Student: The target is a tautomerase cis-CaaD-like domain-containing protein from Marasmiineae, with this sequence: MPLHRLYVPPNLYTPEEKSAIAEAITEVYTGMPNPLPPFYVVVIFEDIPKQNYFVGGKPTDRFLRIVVHHLARQFADDAKKREFLGRYEAAIEPWTKGKGIDWEVQVSDQDPAGWNENGLAPPLPGTEGEKMWLKLNKAVPYEAHTSGHQANGNL

The starting design is a 65-residue minibinder: PLSAGEQAQVLADMEAGMRENGLSDAEVEKYLAITRDLFQEPEEFGTLRFFRNFLQAILYIKRNQ

Where do they meet?

Tutor: The structures and outcomes here are all model predictions, so experiments might show something different. The site runs from Gly126 to Glu143 of the target, covering a helix and its flanking loops. Met132, Leu136, Val140 and Pro141 offer nonpolar surface, while Glu128, Lys131, Lys135, Lys138 and Glu143 supply charges. Residues numbered 65 or below are always the binder's.

The binder's second helix brings Tyr31, Ile34 and Leu38 to the site. The following loop contributes Phe45 and Glu41, which forms salt bridges with target Lys131 and Lys135. The third helix presents Arg49, Phe50, Phe54, Ala57, Tyr60 and Ile61.

Student: In that third helix, Phe50 rests against target Glu128 and Met132, Asn53 grazes Met132 and Glu143, and Ala57 meets Met132 and Val140. How does Phe50His/Asn53Leu/Ala57Phe alter the way the binder recognises the target?

Tutor: Predicted recognition worsens greatly, and the variant has no reliable placement on the target. Phenylalanine may be too bulky for the alanine's space, and histidine may suit Met132 poorly, but their effects can't be separated.

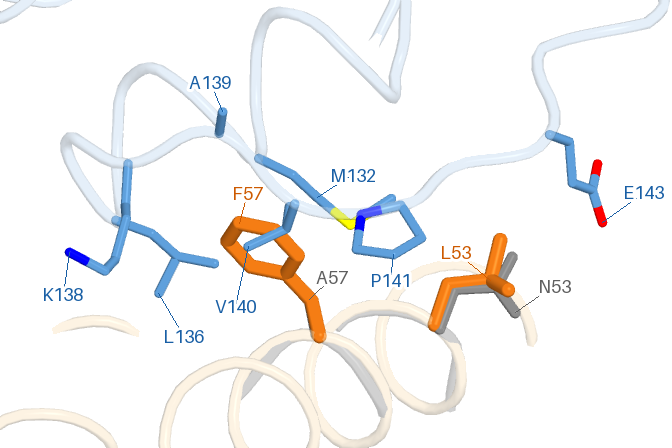
Ala57Phe and Asn53Leu are overlaid on the starting pose near target Met132, Val140 and Glu143, with old side chains gray, new ones orange and target residues blue. The close-ups each come from a single predicted structure, whose polar contacts are dashed; the text counts only contacts that most of the models share.

Student: Asn53 lightly touches target Met132 and Glu143, and Tyr60 lies against Val140 and Pro141. True or false: Asn53His/Tyr60Gln would outperform the starting design.

Tutor: False, it is predicted to underperform badly, with no dependable bound structure. Replacing an aromatic ring with a polar amide plausibly leaves that nonpolar target loop poorly covered, though His53 may contribute.

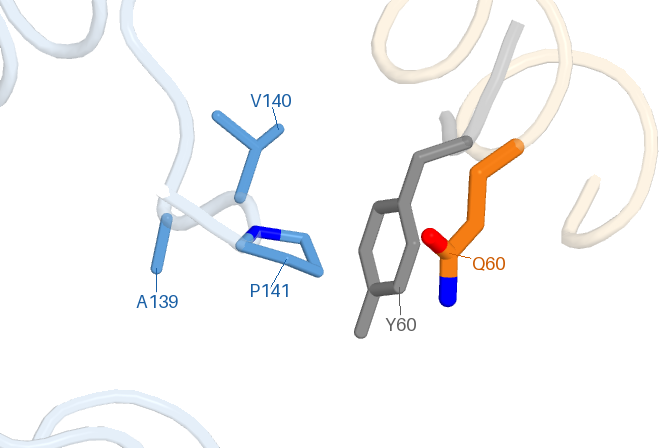
Tyr60Gln is shown beside target Val140 and Pro141.

Student: I'm thinking about Tyr60Ile alone, at that same contact with Val140 and Pro141. Is it worth it?

Tutor: Probably not; binding is predicted to fall sharply. No convincing complex emerges, and here the loss belongs to one mutation. Being hydrophobic is apparently not enough: isoleucine is shorter and branches next to the backbone, so it may lack the reach or shape.

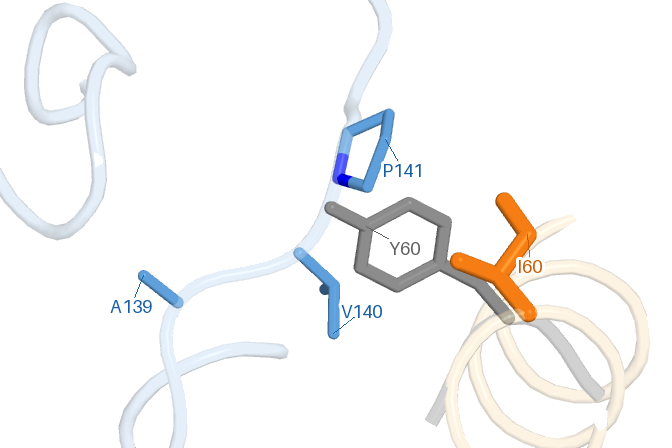
Tyr60Ile is shown with target Ala139, Val140 and Pro141.

Student: Phe45 contacts target Thr127, Glu128 and Lys131, Phe54 covers Met132, Lys135 and Leu136, and Tyr60 meets Val140 and Pro141. Would Phe45Tyr/Phe54Lys/Tyr60His be a step backward?

Tutor: Yes, modelled binding worsens severely, and the binder's position becomes uncertain. Lys54 would put a positive charge on nonpolar surface beside target Lys135. That is a reasonable suspect, but the other rings change too.

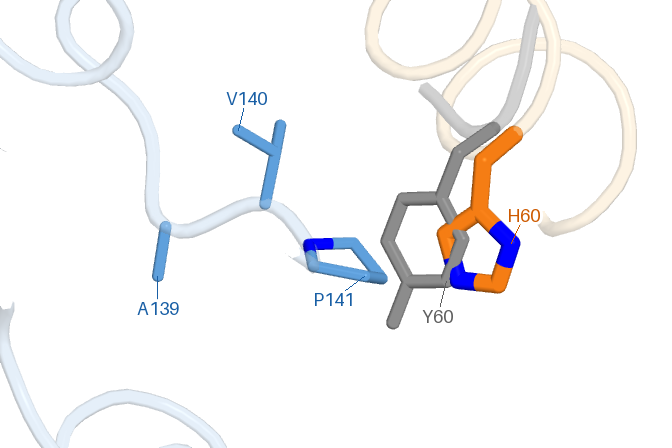
Tyr60His is overlaid on the starting pose near target Val140 and Pro141.

Student: In the second helix, Leu38 leans on target Lys131 and Lys135. Does Leu38Ile cost us anything in binding?

Tutor: No, it gains predicted binding. Ile38 touches the same lysines, so the contacts don't explain the gain; perhaps its shape fits their hydrocarbon stems better. This variant becomes the working design.

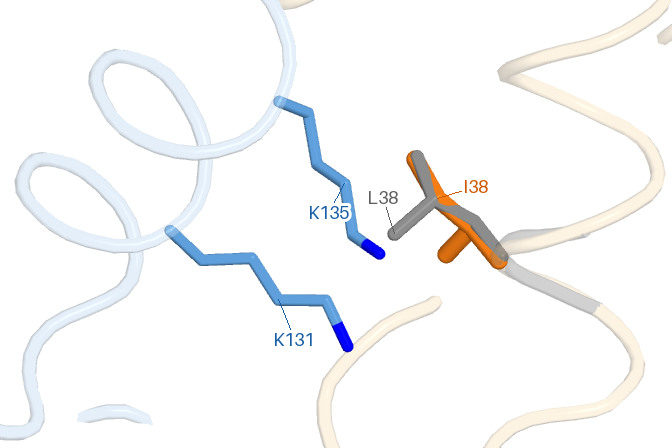
Leu38Ile is shown by target Lys131 and Lys135, with the old binder overlaid on the new pose.

Student: Now Ile38 meets those lysines, Phe50 meets target Glu128 and Lys131, and Tyr60 still covers Val140 and Pro141. How does Ile38Gln/Phe50Tyr/Tyr60Glu alter recognition?

Tutor: Recognition is predicted to become far worse, leaving no trustworthy contacts to inspect. Each mutation makes a packing side chain more polar, which probably makes it costlier to withdraw from water.

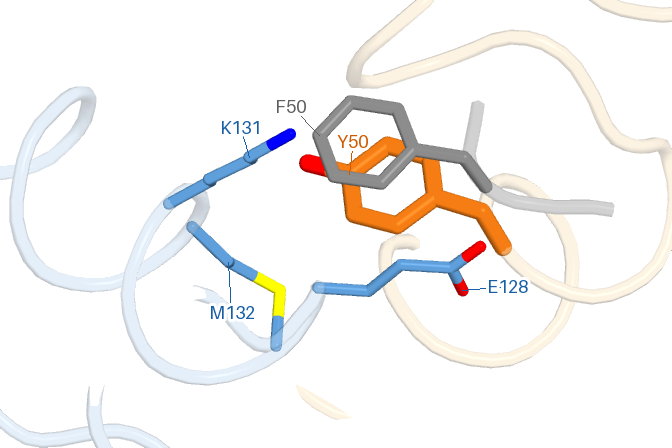
Phe50Tyr is shown with target Glu128, Lys131 and Met132.

Student: In the third helix, Leu48 has no lasting target contact, and Ile58 only brushes Leu136. True or false: Leu48Met/Ile58Tyr would outperform the working design.

Tutor: False, it is expected to underperform by a wide margin, and its binding arrangement is unresolved. The sparse original contacts don't account for that. A bulky Tyr58 might disturb the packing of the binder's own helices.

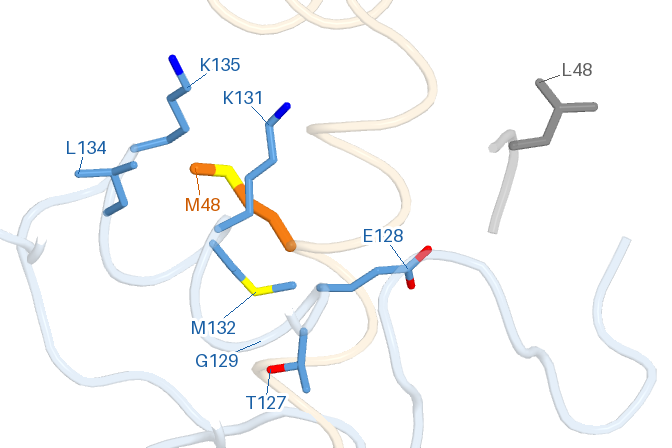
Leu48Met is overlaid on the earlier pose, with target Glu128, Lys131 and Met132.

Student: Asp37, in the second helix, makes no steady contact, while Asn53 skims target Met132 and Glu143. Is Asp37Glu/Asn53Glu worth it?

Tutor: Probably, yes. A gain in binding is predicted, and both mutations enter the working design. Glu37 forms a salt bridge with target Lys135, presumably helped by its extra length. Glu53 contacts Glu143, but its negative charge sits close to both that residue and Glu128. The new bridge may outweigh this repulsion, though neither mutation is isolated here.

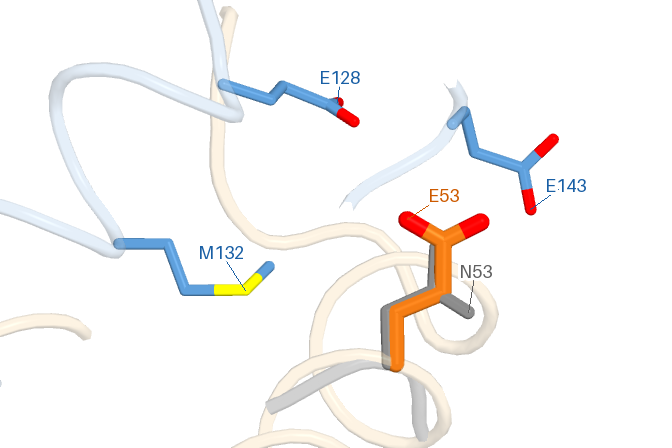
Asn53Glu is shown with target Glu128, Met132 and Glu143.

Student: Gly46 in the loop and Leu48 have no regular target partners, and Glu53 sits by those target glutamates. Would Gly46Leu/Leu48Pro/Glu53Asn be a step backward?

Tutor: No, a predicted step forward, and all three carry into the working design. Leu46 grazes target Lys131, Pro48 makes no steady contact, and the restored Asn53 brushes Glu128, Met132 and Glu143. Elsewhere, binder Glu43 gains a salt bridge to Lys131, while Ala57 loses its packing against Met132. Relief of charge repulsion could help, as could a stiffer backbone around the loop.

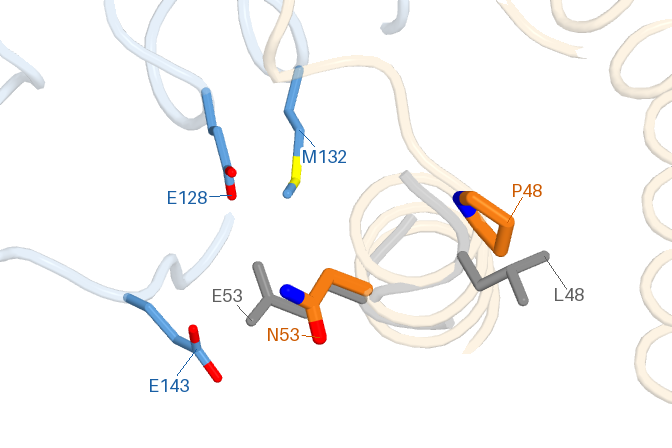
Glu53Asn and Leu48Pro are shown with target Glu128, Met132 and Glu143.

Student: Ala57 now rests on target Val140, and Ile61 nestles against Leu136, Lys138 and Val140. Does Ala57Lys/Ile61Gln cost us anything?

Tutor: Yes, a great deal of predicted binding is lost, along with any clear docking position. A long charged side chain and a polar amide probably make poor partners for this largely nonpolar patch.

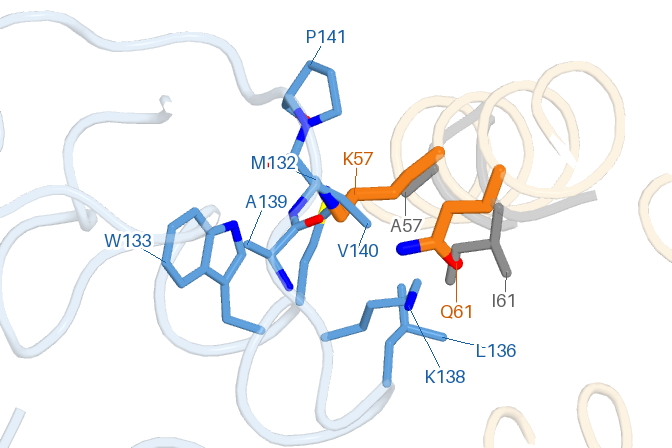
Ala57Lys and Ile61Gln are overlaid on the earlier pose near target Leu136, Lys138 and Val140.

Student: Gln56 is in the third helix but has no consistent target contact. How does Gln56Glu alter recognition?

Tutor: Predicted recognition is essentially unchanged. Glu56 finds no target partner either, which may be why the added charge matters little. The working design keeps Gln56.

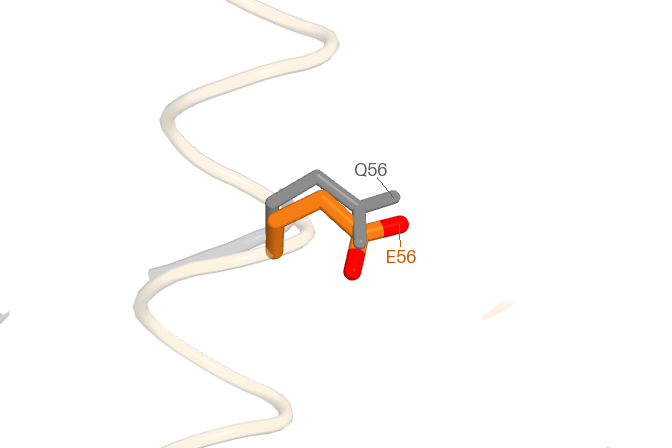
Gln56Glu is shown with no target residue close enough to draw.

Student: At this point Glu37 only grazes target Lys135, while Arg49 forms a salt bridge with Glu143. True or false: Glu37Asp/Arg49Ala would outperform the working design.

Tutor: False, the two are predicted to roughly tie, so the working design stays. Neither Asp37 nor Ala49 keeps a steady contact. The Arg49 bridge therefore looks dispensable here, perhaps because water competes well for those charges.

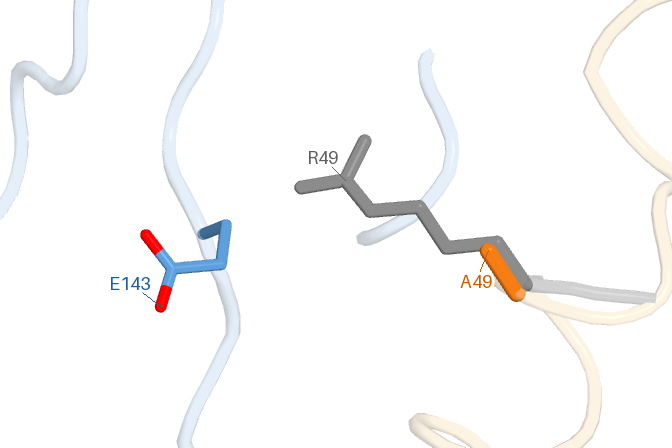
Arg49Ala is shown with target Glu143.

Student: Ile38 leans on target Lys135, Phe54 covers Met132, Lys135 and Leu136, and Ile61 meets Leu136, Lys138 and Val140. Is Ile38Val/Phe54Tyr/Ile61Thr worth trying?

Tutor: Probably not; computed binding drops steeply, and the variant can't be placed with confidence. The mutations look modest, but together they shorten both isoleucines and bring hydroxyl groups toward nonpolar surface, which may spoil a close fit.

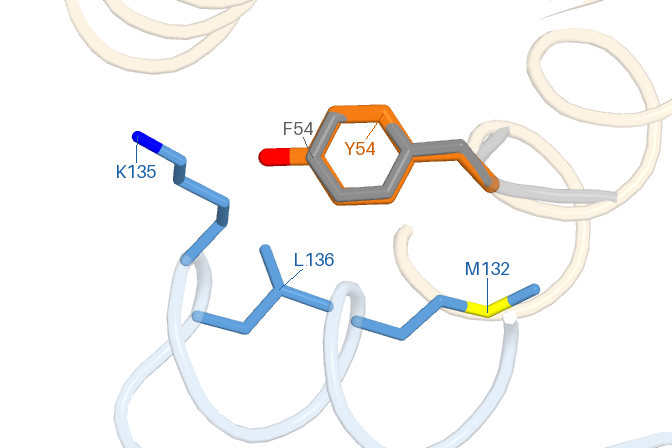
Phe54Tyr is overlaid on the earlier pose by target Met132, Lys135 and Leu136.

Student: Glu43 pairs with target Lys131, Leu46 brushes that lysine, and Tyr60 lies over Val140 and Pro141. Would Glu43Asp/Leu46His/Tyr60Glu be a step backward?

Tutor: Yes, predicted binding worsens greatly. Asp43 and His46 have no steady target contact, and Glu60 keeps Pro141 but loses Val140. Binder Ile38 regains contact with Lys131, without rescuing the variant. Both the lost bridge and the reduced nonpolar coverage could contribute.

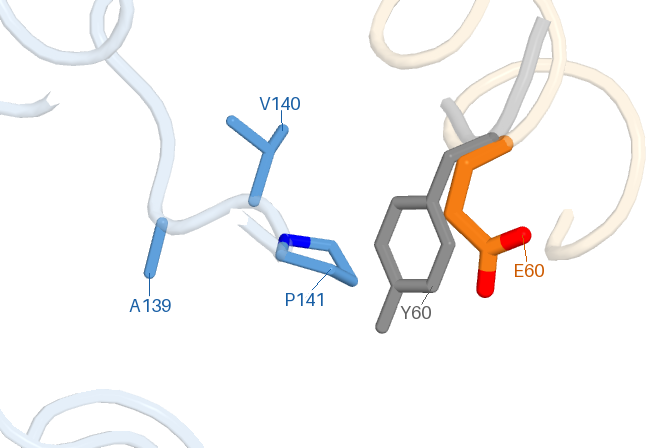
Tyr60Glu is shown beside target Val140 and Pro141.

Student: Starting again from Leu46 brushing target Lys131 and Tyr60 covering Val140 and Pro141, does Leu46Pro/Tyr60Phe cost us anything?

Tutor: Yes, predicted binding falls. Phe60 keeps the tyrosine's partners, but Pro46 loses touch with the target, and the bridge from binder Glu43 to Lys131 disappears. Proline may reshape the loop, although a role for the tyrosine's hydroxyl can't be excluded.

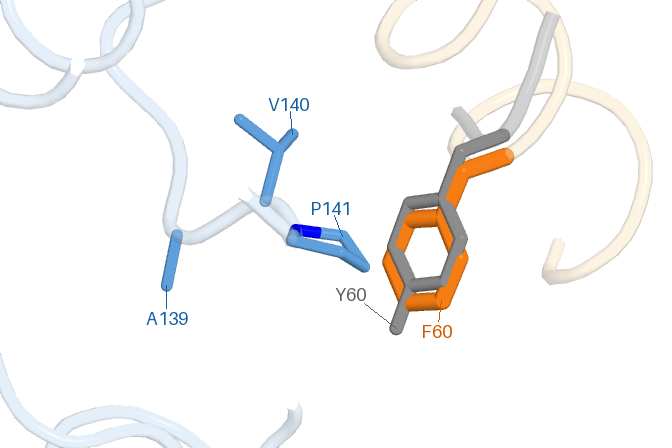
Tyr60Phe is shown with target Ala139, Val140 and Pro141.

Student: Phe45 sits against target Thr127, Glu128 and Lys131, and Tyr60 against Val140 and Pro141. How does Phe45His/Tyr60Met alter recognition?

Tutor: Modelled recognition worsens. Met60 retains Val140 and Pro141, but His45 disengages, while binder Leu46 settles against Glu128 and Lys131. Binder Glu43 also loses its bridge, and Phe54 loses Met132. This suggests that Phe45 helps position the loop, though Met60 may share responsibility.

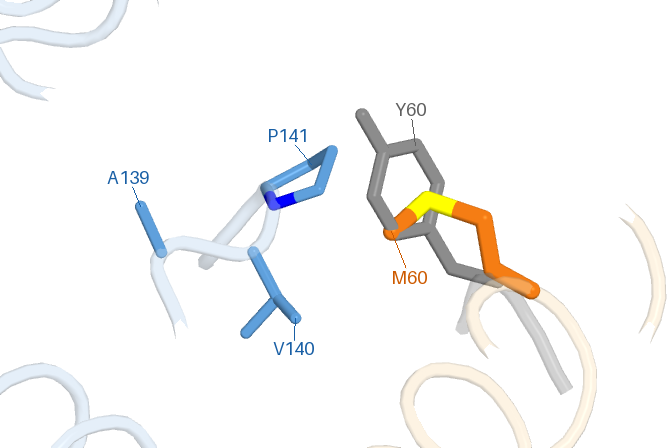
Tyr60Met is shown beside target Val140 and Pro141.

Student: Phe45 has those same partners, and Phe50 now contacts target Glu128, Lys131 and Met132. True or false: Phe45His/Phe50Tyr would outperform the working design.

Tutor: False, it is predicted to do far worse, with no well-defined complex. These rings share Glu128 and Lys131, so making both more polar may undermine the packing at that end of the target helix.

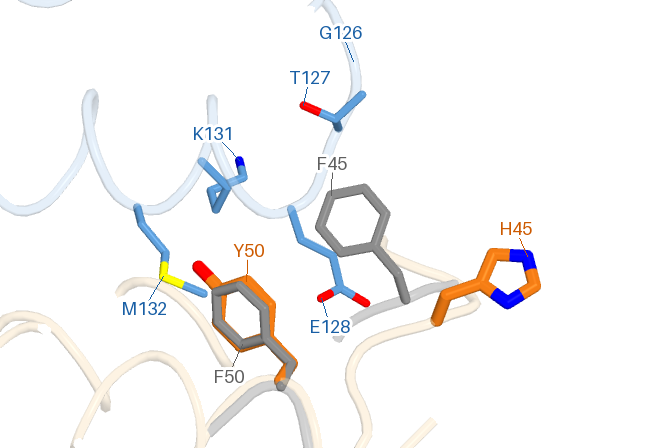
Phe45His and Phe50Tyr are overlaid on the earlier pose near target Thr127, Glu128, Lys131 and Met132.

Student: Glu43 bridges to target Lys131, Arg49 bridges to Glu143, and Ile61 fits against Leu136, Lys138 and Val140. Is Glu43Met/Arg49Met/Ile61Leu worth it?

Tutor: Probably not; a large fall in binding is predicted, and the new contacts are too uncertain to describe. Since losing Arg49 is tolerated in another variant, the missing Glu43 charge or the altered branching at position 61 seems a likelier cause. None of these mutations is kept.

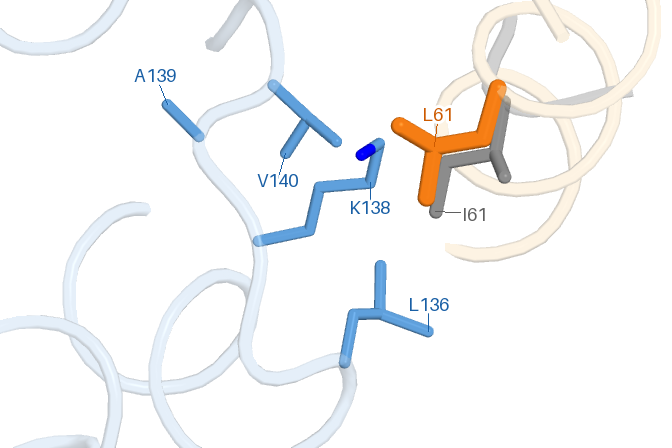
Ile61Leu is overlaid on the earlier pose by target Leu136, Lys138 and Val140.

Student: Which design comes out best overall?

Tutor: The working design carrying Asp37Glu/Leu38Ile/Gly46Leu/Leu48Pro, with position 53 back to asparagine. It is predicted to bind far better than the start, and its interface is modelled with confidence.

Its sequence is: PLSAGEQAQVLADMEAGMRENGLSDAEVEKYLAITREIFQEPEEFLTPRFFRNFLQAILYIKRNQ

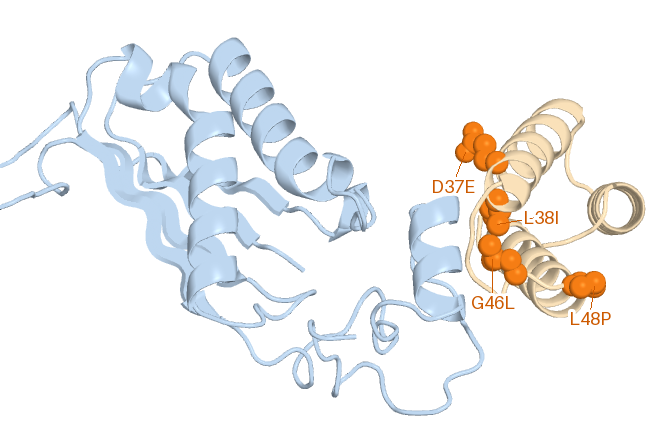
The whole final complex shows the target in pale blue and the binder in pale orange, with side chains that differ from the start as orange spheres.

Student: So what does this target want from a binder?

Tutor: The predictions favor a nonpolar face bordered by acidic residues near the target's lysines. On the binder, that means phenylalanines at 45, 50 and 54 along the stretch from target Thr127 to Leu136, a small Ala57 against Val140, and Ile61 against Leu136, Lys138 and Val140. Those preferences are inferred from combined mutations. Tyr31 and Ile34 also make contact, but no variant tests them.

Single mutations support isoleucine over leucine at 38, and tyrosine over isoleucine at 60. Every variant replacing Tyr60 fares worse, although those with phenylalanine or methionine preserve its contacts and lose less.

For charge, the favored design sets Glu41 against target Lys131 and Lys135, and Glu43 against Lys131, with Leu46 and Pro48 possibly shaping the loop. Gln56 and Arg49 appear more forgiving, as does Glu37 in the final design. The predictions argue against making the packing residues more polar, adding bulk at 57 or 58, or disturbing the loop that presents Glu43 and Phe45.